Design review of a nanobody against an SRPBCC domain-containing protein

The target is an SRPBCC domain-containing protein from a Pyrinomadaceae-family bacterium, listed as Pyrinomonadaceae bacterium, and the sequence used may be one domain of it. The site runs from a helical region through a loop into a strand.

Target sequence: MSRTVNVPLANLYKAVANEKSRSSWLPEVGLVVRKATAHKSMRVTWKDGKTSLEINFLPKGDAKSQVVVQHSKLPDAKAAAKMKTFWGKALDQLRKSLGG

Starting nanobody (VHH): EVQLVESGGGLVQPGGSLRLSCAASGRTFNTVAVGWYRQAPGKGRELVAGIKVSTGYRGYADSVKGRFTISRDNAKNTLYLQMNSLRPEDTAVYYCAFIISYSTSGEIEERIYWGQGTLVTVSS

Structure prediction before any mutation:
Amino acid sequence: MSRTVNVPLANLYKAVANEKSRSSWLPEVGLVVRKATAHKSMRVTWKDGKTSLEINFLPKGDAKSQVVVQHSKLPDAKAAAKMKTFWGKALDQLRKSLGG
Amino acid sequence: EVQLVESGGGLVQPGGSLRLSCAASGRTFNTVAVGWYRQAPGKGRELVAGIKVSTGYRGYADSVKGRFTISRDNAKNTLYLQMNSLRPEDTAVYYCAFIISYSTSGEIEERIYWGQGTLVTVSS
Repeated sequence: MSRTVNVPLANLYKAVANEKSRSSWLPEVGLVVRKATAHKSMRVTWKDGKTSLEINFLPKGDAKSQVVVQHSKLPDAKAAAKMKTFWGKALDQLRKSLGG
Repeated sequence: EVQLVESGGGLVQPGGSLRLSCAASGRTFNTVAVGWYRQAPGKGRELVAGIKVSTGYRGYADSVKGRFTISRDNAKNTLYLQMNSLRPEDTAVYYCAFIISYSTSGEIEERIYWGQGTLVTVSS
């Protein structure tokens, strides 16, 4: 699941990586950021303690950037479809929080 | 090192109440979130309630909203879960968890620490 936003890469990264900023569009408790590398990537254990997120950040010019969320280790296709819908909504809220 | 000790579990009838406690010791500075999880027999561990330290946001599983209350006493470094209107489906081992941040040179690393668990049985 990916979204392109009309903000510089650093702004997008902060909105996802900074715990306080992230809470405005993803108010989930129990996420564990195993590693985040500035402006590049985050590896996260989901709140279920079993599934994983790989989040990548891509520059799309000076005023645009892209976030890509891969949610892995989901147990079946039904779970994958549910989470695809969830991430679609969550990333739309992220885009809205960034003004577009 | 972080050590977490849960207490307050036991056998209770449906409709009853229990209060769980989690005493934390060791290096708990830079705690970013605290919470209670549970694991019913044959099931995976699930988040029941949590607090984000930076915002004070409290999140609850839908199955416990309105019945359970998470709270924290910073002076005693203790996390609580007040469980009211208990149901048989709340039967599980309850675990306290602290998520602690280890940041270095602009990189983020968080780790979760678990207690040993306290058993809650709700049965008539």

Numbering is sequential along each chain and follows no antibody scheme. On the target, the helical part of the site includes Ala17, Glu19, Lys20 and Ser23, the loop includes Pro27 to Leu31, and the strand runs from Val32 to Thr37, followed by Ala38. All structures and effects on binding described here are computed predictions, not laboratory measurements. Each variant is made from, and compared with, the working design, meaning the best one so far.

The first variant is Glu110Asn in CDR3, and its predicted effect is strongly negative. Binder Glu110 pairs backbone to backbone with target Val33, also hydrogen bonds to that backbone through its side chain, and rests against the residue. The variant cannot be placed reliably on the target. Asparagine is shorter, so it may fail to reach the same partner.

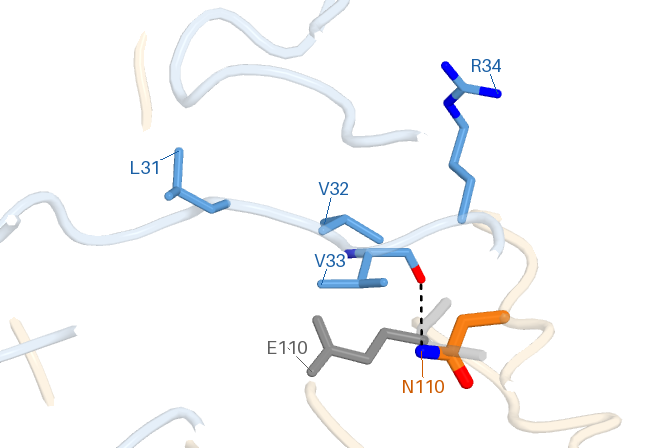
Glu110Asn beside target Leu31 to Arg34, with the old side chain in gray, the new one in orange and target residues in blue. These views use one predicted model apiece and draw its polar contacts as dashes; some don't hold up in repeat predictions, and the text doesn't count them.

Ser54Thr/Tyr57His/Glu107Tyr is inferior by the score. In the working design, binder Ser54 hydrogen bonds to target Glu19, Tyr57 lies against target Pro27 and Val29, and Glu107 forms a salt bridge with target Lys35. With all of these changed together and no dependable model of the new complex, the loss cannot be assigned to one edit.

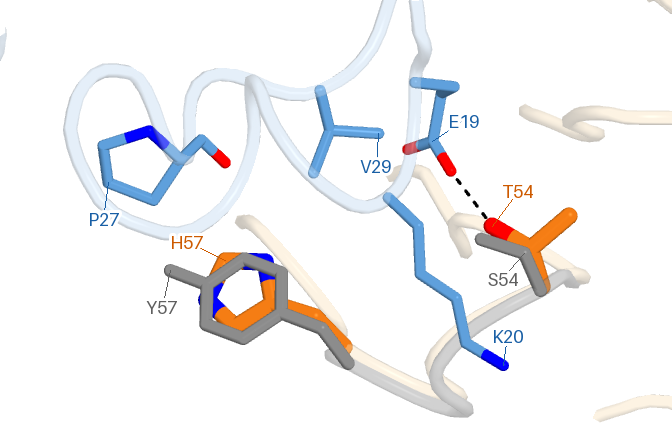
Ser54Thr and Tyr57His with target Glu19, Lys20, Pro27 and Val29.

Lys52Leu, in CDR2, has a positive predicted effect and is carried forward. The lysine makes a salt bridge with target Glu19, hydrogen bonds to Ser23 and the Glu28 backbone, and touches Val29. Leucine gives up the polar interactions and simply sits against Glu28 and Val29. A plausible reading is that those bonds do not repay the cost of stripping water from a charged group, and that a compact nonpolar side chain suits Val29 better.

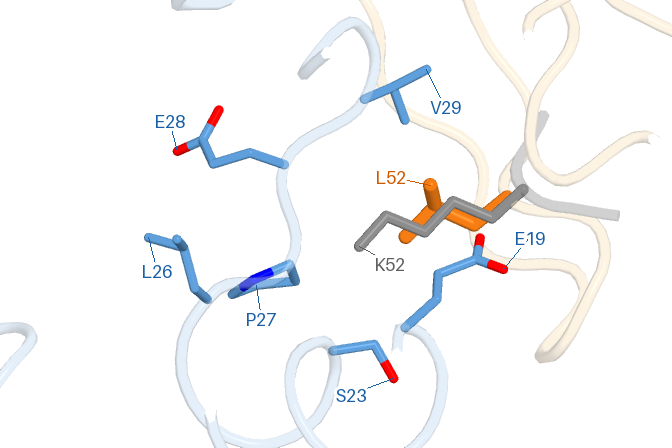
Lys52Leu among target Glu19, Ser23, Glu28 and Val29.

Leu52Asn is inferior by the score to the new working design. Asparagine touches target Glu19 in place of Glu28 and Val29, while binder Tyr57 picks up contact with Glu28. Since asparagine resembles leucine in shape, the result suggests that nonpolar contact with the loop matters.

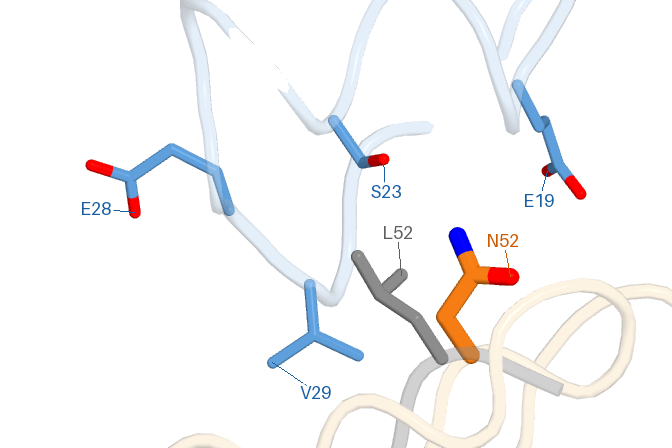
Leu52Asn with target Glu19, Ser23, Glu28 and Val29.

For Leu52Met, the predicted effect is negative. Methionine keeps contact with target Val29 but exchanges Glu28 for Glu19. Being nonpolar is apparently not enough, and the branched, less flexible leucine may fit this space more closely.

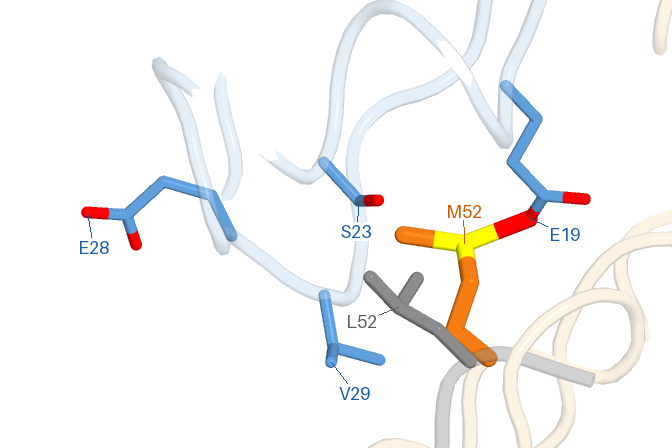
Leu52Met near target Glu19, Ser23, Glu28 and Val29.

Glu107Trp, in CDR3, leaves the score about level and is not kept. In the current model the glutamate only grazes target Lys35, Ala36 and Thr37. Tryptophan lies against Lys35, but binder Ile112 loses its contact with target Val32, so gain and loss may cancel.

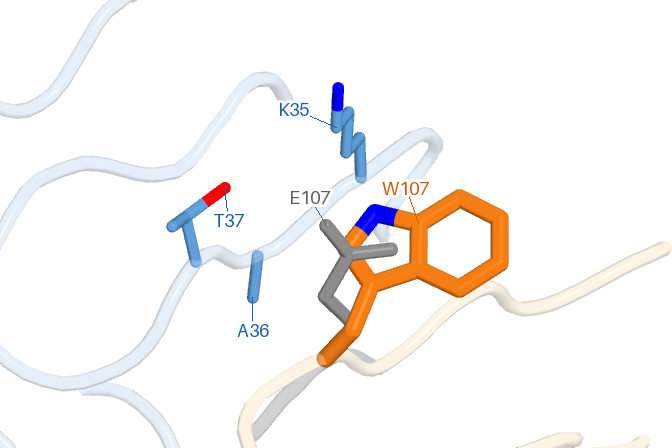
Glu107Trp beside target Lys35, Ala36 and Thr37.

Leu52Phe is far inferior by the score. Leucine fits against target Glu28 and Val29, whereas the phenylalanine variant has no trustworthy bound arrangement. The rigid ring may be too bulky for the space beside the loop.

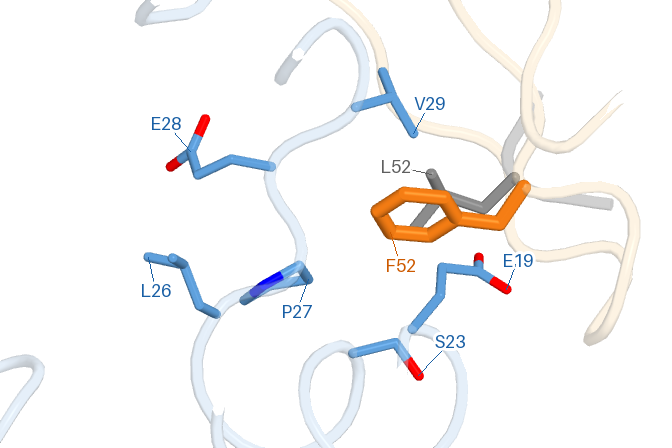
Leu52Phe with target Glu19, Ser23 and Leu26 to Val29.

Val32Tyr/Ala33Ile/Tyr57Phe, spanning the binder's CDR1 and CDR2, has a strongly negative predicted effect. Binder Val32 and Ala33 lie at the fringe of target Glu19 and Val29, respectively. Binder Tyr57 covers target Pro27 and Val29 and hydrogen bonds to the Pro27 backbone. The variant's placement is uncertain. Crowding by the larger CDR1 residues and removal of the tyrosine hydroxyl are both possible causes.

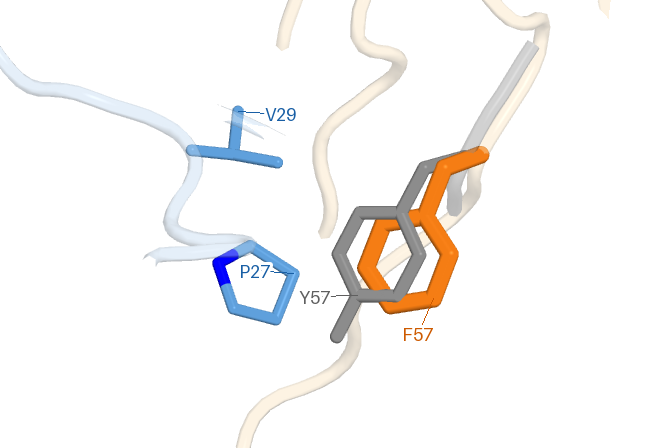
Tyr57Phe near target Pro27 and Val29, with the variant laid onto the earlier design's pose.

Phe29Ser/Leu52Tyr/Glu110Gln comes out inferior by the score. Binder position 29 makes no lasting target contact with either side chain. Tyr52 retains contact with target Glu28 and Val29, reaches Glu19 and hydrogen bonds to the Glu28 backbone. Gln110 preserves the interactions with target Val33 and adds a hydrogen bond to Glu19. These added contacts do not explain the decline, and the edits cannot be judged separately here.

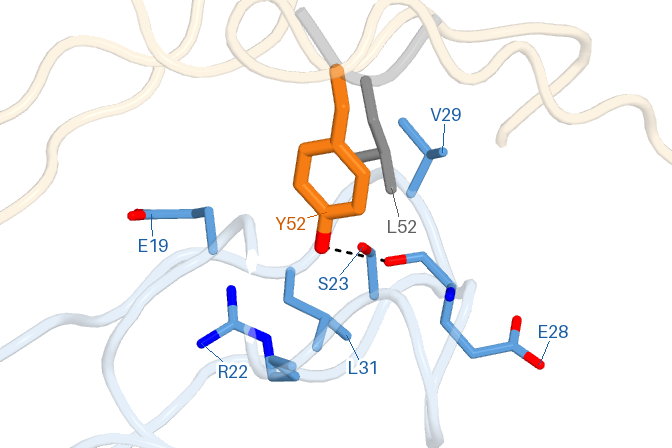
Leu52Tyr among target Glu19, Arg22, Ser23, Glu28, Val29 and Leu31.

With Gly106Glu in CDR3, the predicted effect is positive, and the edit joins the working design. Both residues make the same backbone hydrogen bond with target Ala38, so the contacts do not account for the gain. Glutamate allows fewer backbone conformations than glycine and may help hold CDR3 in its pairing shape. Its charge could also suit this lysine- and arginine-bearing stretch of the target.

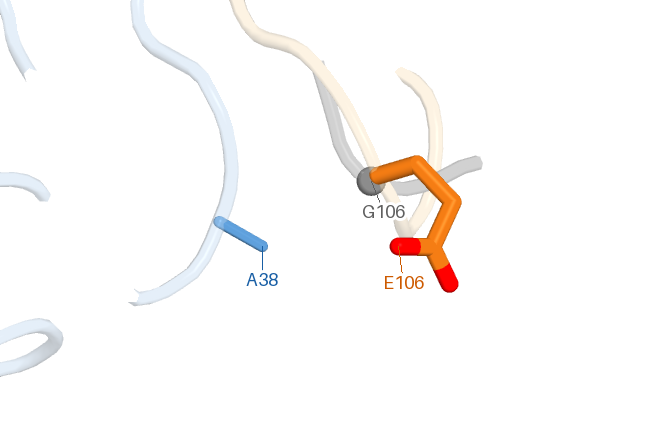
Gly106Glu next to target Ala38.

Leu52Tyr on its own is far inferior by the score. Leucine now touches target Glu19, Glu28 and Val29. Tyrosine keeps the loop contacts and gains a hydrogen bond to the Glu28 backbone, but loses Glu19. The new bond seemingly cannot make up for a poorly fitting ring.

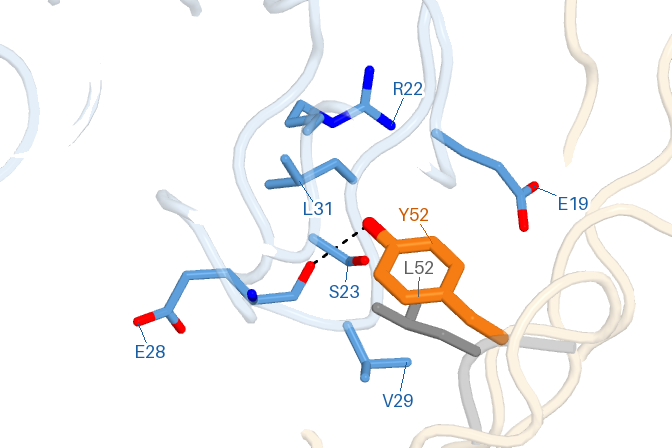
Leu52Tyr with target Glu19, Arg22, Ser23, Glu28, Val29 and Leu31.

The predicted effect of Val32Ala/Leu52Tyr/Glu110Gln is strongly negative. Binder position 32 only brushes target Glu19 before and after. Tyr52 trades target Glu19 for Ser23 and again bonds to the Glu28 backbone. Gln110 gains a hydrogen bond to Glu19, while binder Ser54 loses its own. Tyrosine is the likeliest cause, because it produces a large drop by itself in the same working design.

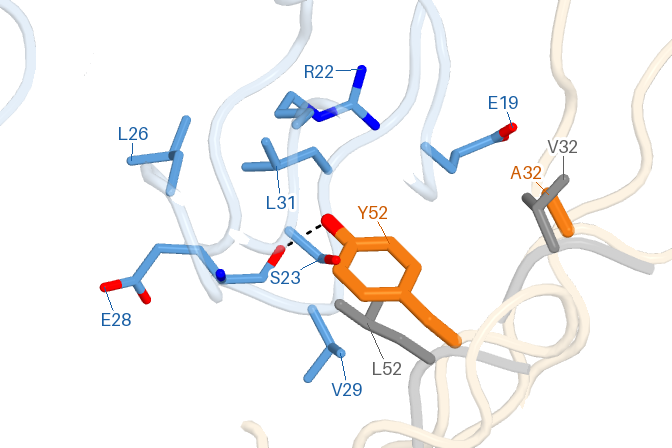
Leu52Tyr and Val32Ala with target residues including Glu19, Ser23, Glu28 and Val29.

Ile108Glu, in CDR3, is far inferior by the score. The isoleucine pairs with the backbone of target Ala36 and nestles against Ala17, Val33 and Ala36. No reliable complex emerges with glutamate. This patch is nonpolar, so burying a carboxylate there is probably costly.

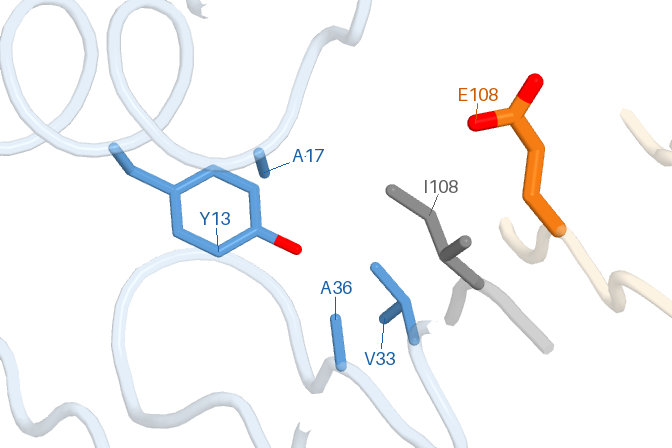
Ile108Glu near target Tyr13, Ala17, Val33 and Ala36, with the variant laid onto the earlier design's pose.

For Ser54Tyr in CDR2, the predicted effect is roughly neutral, and serine stays. Serine hydrogen bonds to target Glu19 and touches Lys20. Tyrosine leans on both without the hydrogen bond, and binder Ile108 loses contact with target Val33. The broader surface of the ring may offset those losses.

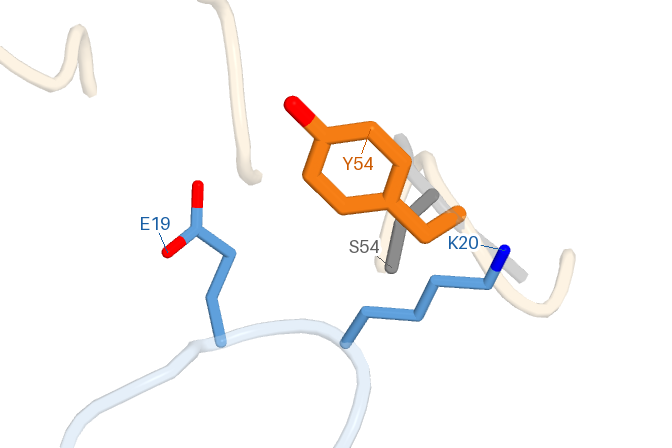
Ser54Tyr beside target Glu19 and Lys20.

Ser54Arg scores about the same as the working design and is not adopted. Arginine gives up the hydrogen bond to target Glu19 and the contact with Lys20. Despite its opposite charge, it only skims Glu19 and forms no salt bridge. The serine's interactions therefore seem to contribute little.

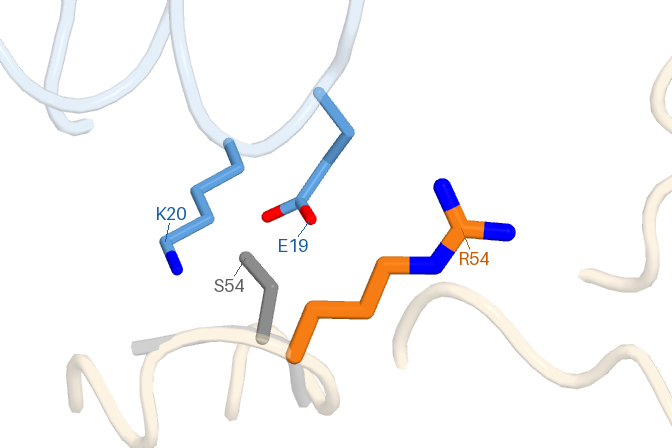
Ser54Arg beside target Glu19 and Lys20.

Leu52Phe, now in the design carrying Glu106, has a strongly negative predicted effect. This time the complex can be modelled: the ring keeps target Glu28 and Val29, leaves Glu19, and reaches Ser23 and Pro27. Wider contact brings no benefit, consistent with aromatic side chains being the wrong shape for this spot.

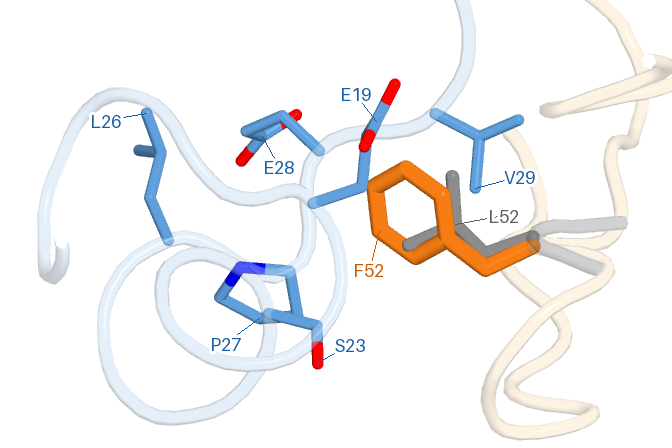
Leu52Phe among target Glu19, Ser23 and Leu26 to Val29.

Tyr102Lys/Glu109Val/Glu110Gln, all in CDR3, is superior by the score and becomes the working design. Binder position 102 has no persistent target contact, and position 109 stays marginal to target Val33 and Arg34. Gln110 keeps the interactions with Val33 and adds a hydrogen bond to target Glu19. Elsewhere, binder Val32 settles against Glu19 and binder Glu107 against target Lys35, while Ser54 loses its bond to Glu19 and Ile108 its contact with Val33.

Replacing a negative charge near target Glu19 with a hydrogen bond donor is an attractive explanation. However, no variant isolates Glu110Gln, and both earlier combinations containing it, each with Tyr52, are inferior. The gain belongs to the edits as a group.

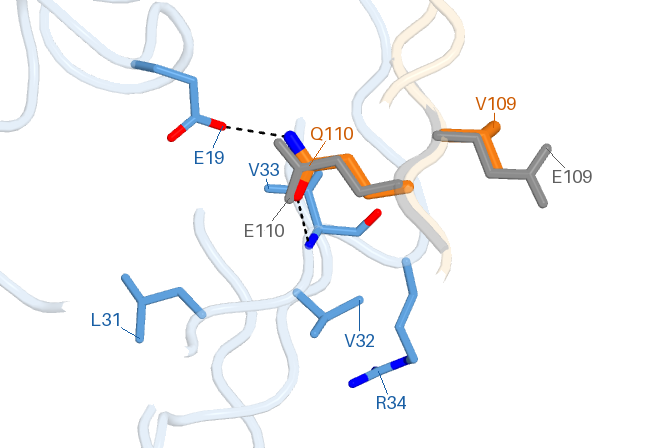
Glu110Gln and Glu109Val with target Glu19 and Leu31 to Arg34.

For Gly50Val/Ile108Val/Gln110Ile, the predicted effect is strongly negative. Binder Gly50 scarcely reaches target Val29, Ile108 pairs with and rests on target Ala36, and Gln110 links target Glu19 and Val33. The variant has no dependable placement. Isoleucine cannot make glutamine's side-chain hydrogen bonds, but added bulk at 50 or reduced bulk at 108 could also matter.

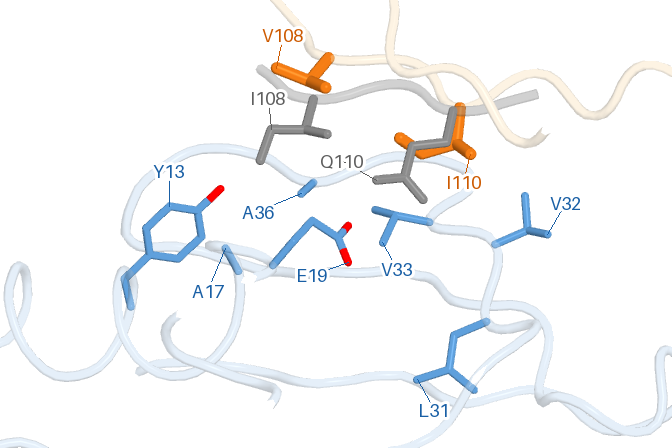
Gln110Ile and Ile108Val near target Ala17, Glu19, Val33 and Ala36, with the variant laid onto the earlier design's pose.

Ile51Glu/Tyr57His/Gln110Thr is far inferior by the score. Binder position 51 remains peripheral to target Val29. His57 keeps the interactions with target Pro27 but loses Val29, and Thr110 holds target Val33 but loses Glu19. Binder Ile99 and Ile108 no longer press against target Val32 and Ala36, respectively. New contacts appear from binder Leu52 to Pro27, Ser54 to Glu19 and Ile108 to Ala17. The changes suggest a shifted interface, with no single edit shown to be responsible.

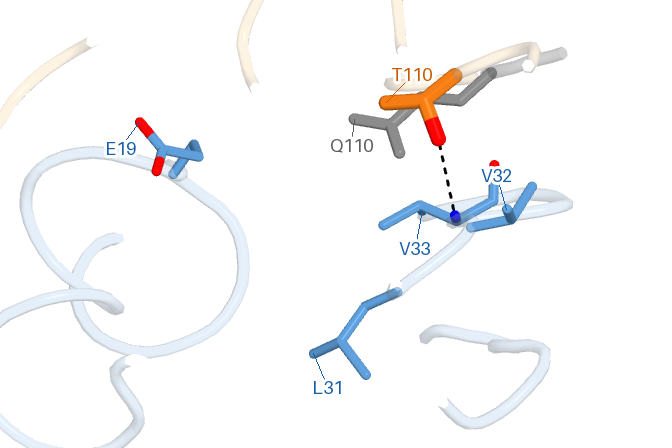
Gln110Thr with target Glu19, Leu31, Val32 and Val33.

The best design overall carries Lys52Leu/Tyr102Lys/Gly106Glu/Glu109Val/Glu110Gln. It is far superior to the start by the score, and its interface is predicted with confidence.

Final sequence: EVQLVESGGGLVQPGGSLRLSCAASGRTFNTVAVGWYRQAPGKGRELVAGILVSTGYRGYADSVKGRFTISRDNAKNTLYLQMNSLRPEDTAVYYCAFIISKSTSEEIVQRIYWGQGTLVTVSS

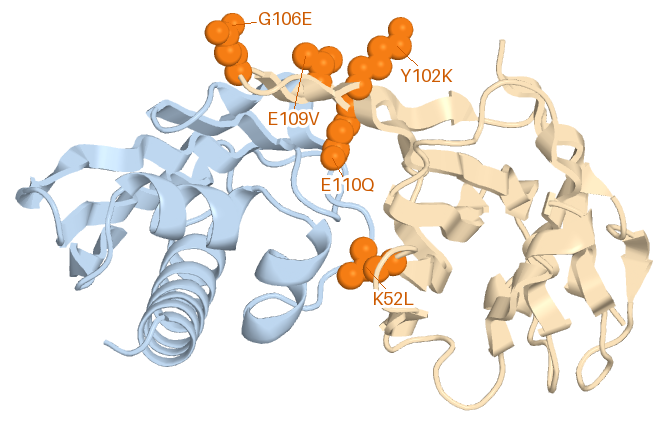
The whole final complex, with the target in pale blue, the binder in pale orange and the side chains that differ from the start as orange spheres.

Against this target, the predictions favor a CDR3 that runs along the strand, with the backbones of binder positions 106, 108 and 110 bonded to target Ala38, Ala36 and Val33. Glutamate is preferred over glycine at 106, and nonpolar isoleucine over glutamate at 108. At 110 they favor a long polar side chain, and glutamine, accepted together with Lys102 and Val109, also reaches target Glu19. Binder Ile99 covers target Gly30 and Val32, although no variant tests it.

At the target loop, the predictions favor nonpolar cover for Val29, supplied by binder Leu52, Tyr57 and framework Leu47. Leucine at 52 is the best-supported choice, outscoring lysine, asparagine, methionine, phenylalanine and tyrosine. Tyr57 also bonds to the target Pro27 backbone, but its replacements appear only in combinations. Binder positions 54 and 107, beside target Lys20 and Lys35, tolerate the single edits tried without gaining from them.

The edits to avoid, by these predictions, are aromatic rings at binder position 52, a negative charge at 108 and a shortened side chain at 110. Extra hydrogen bonds or salt bridges do not reliably improve predicted binding here, and side-chain fit around an intact backbone pairing appears to be the better guide.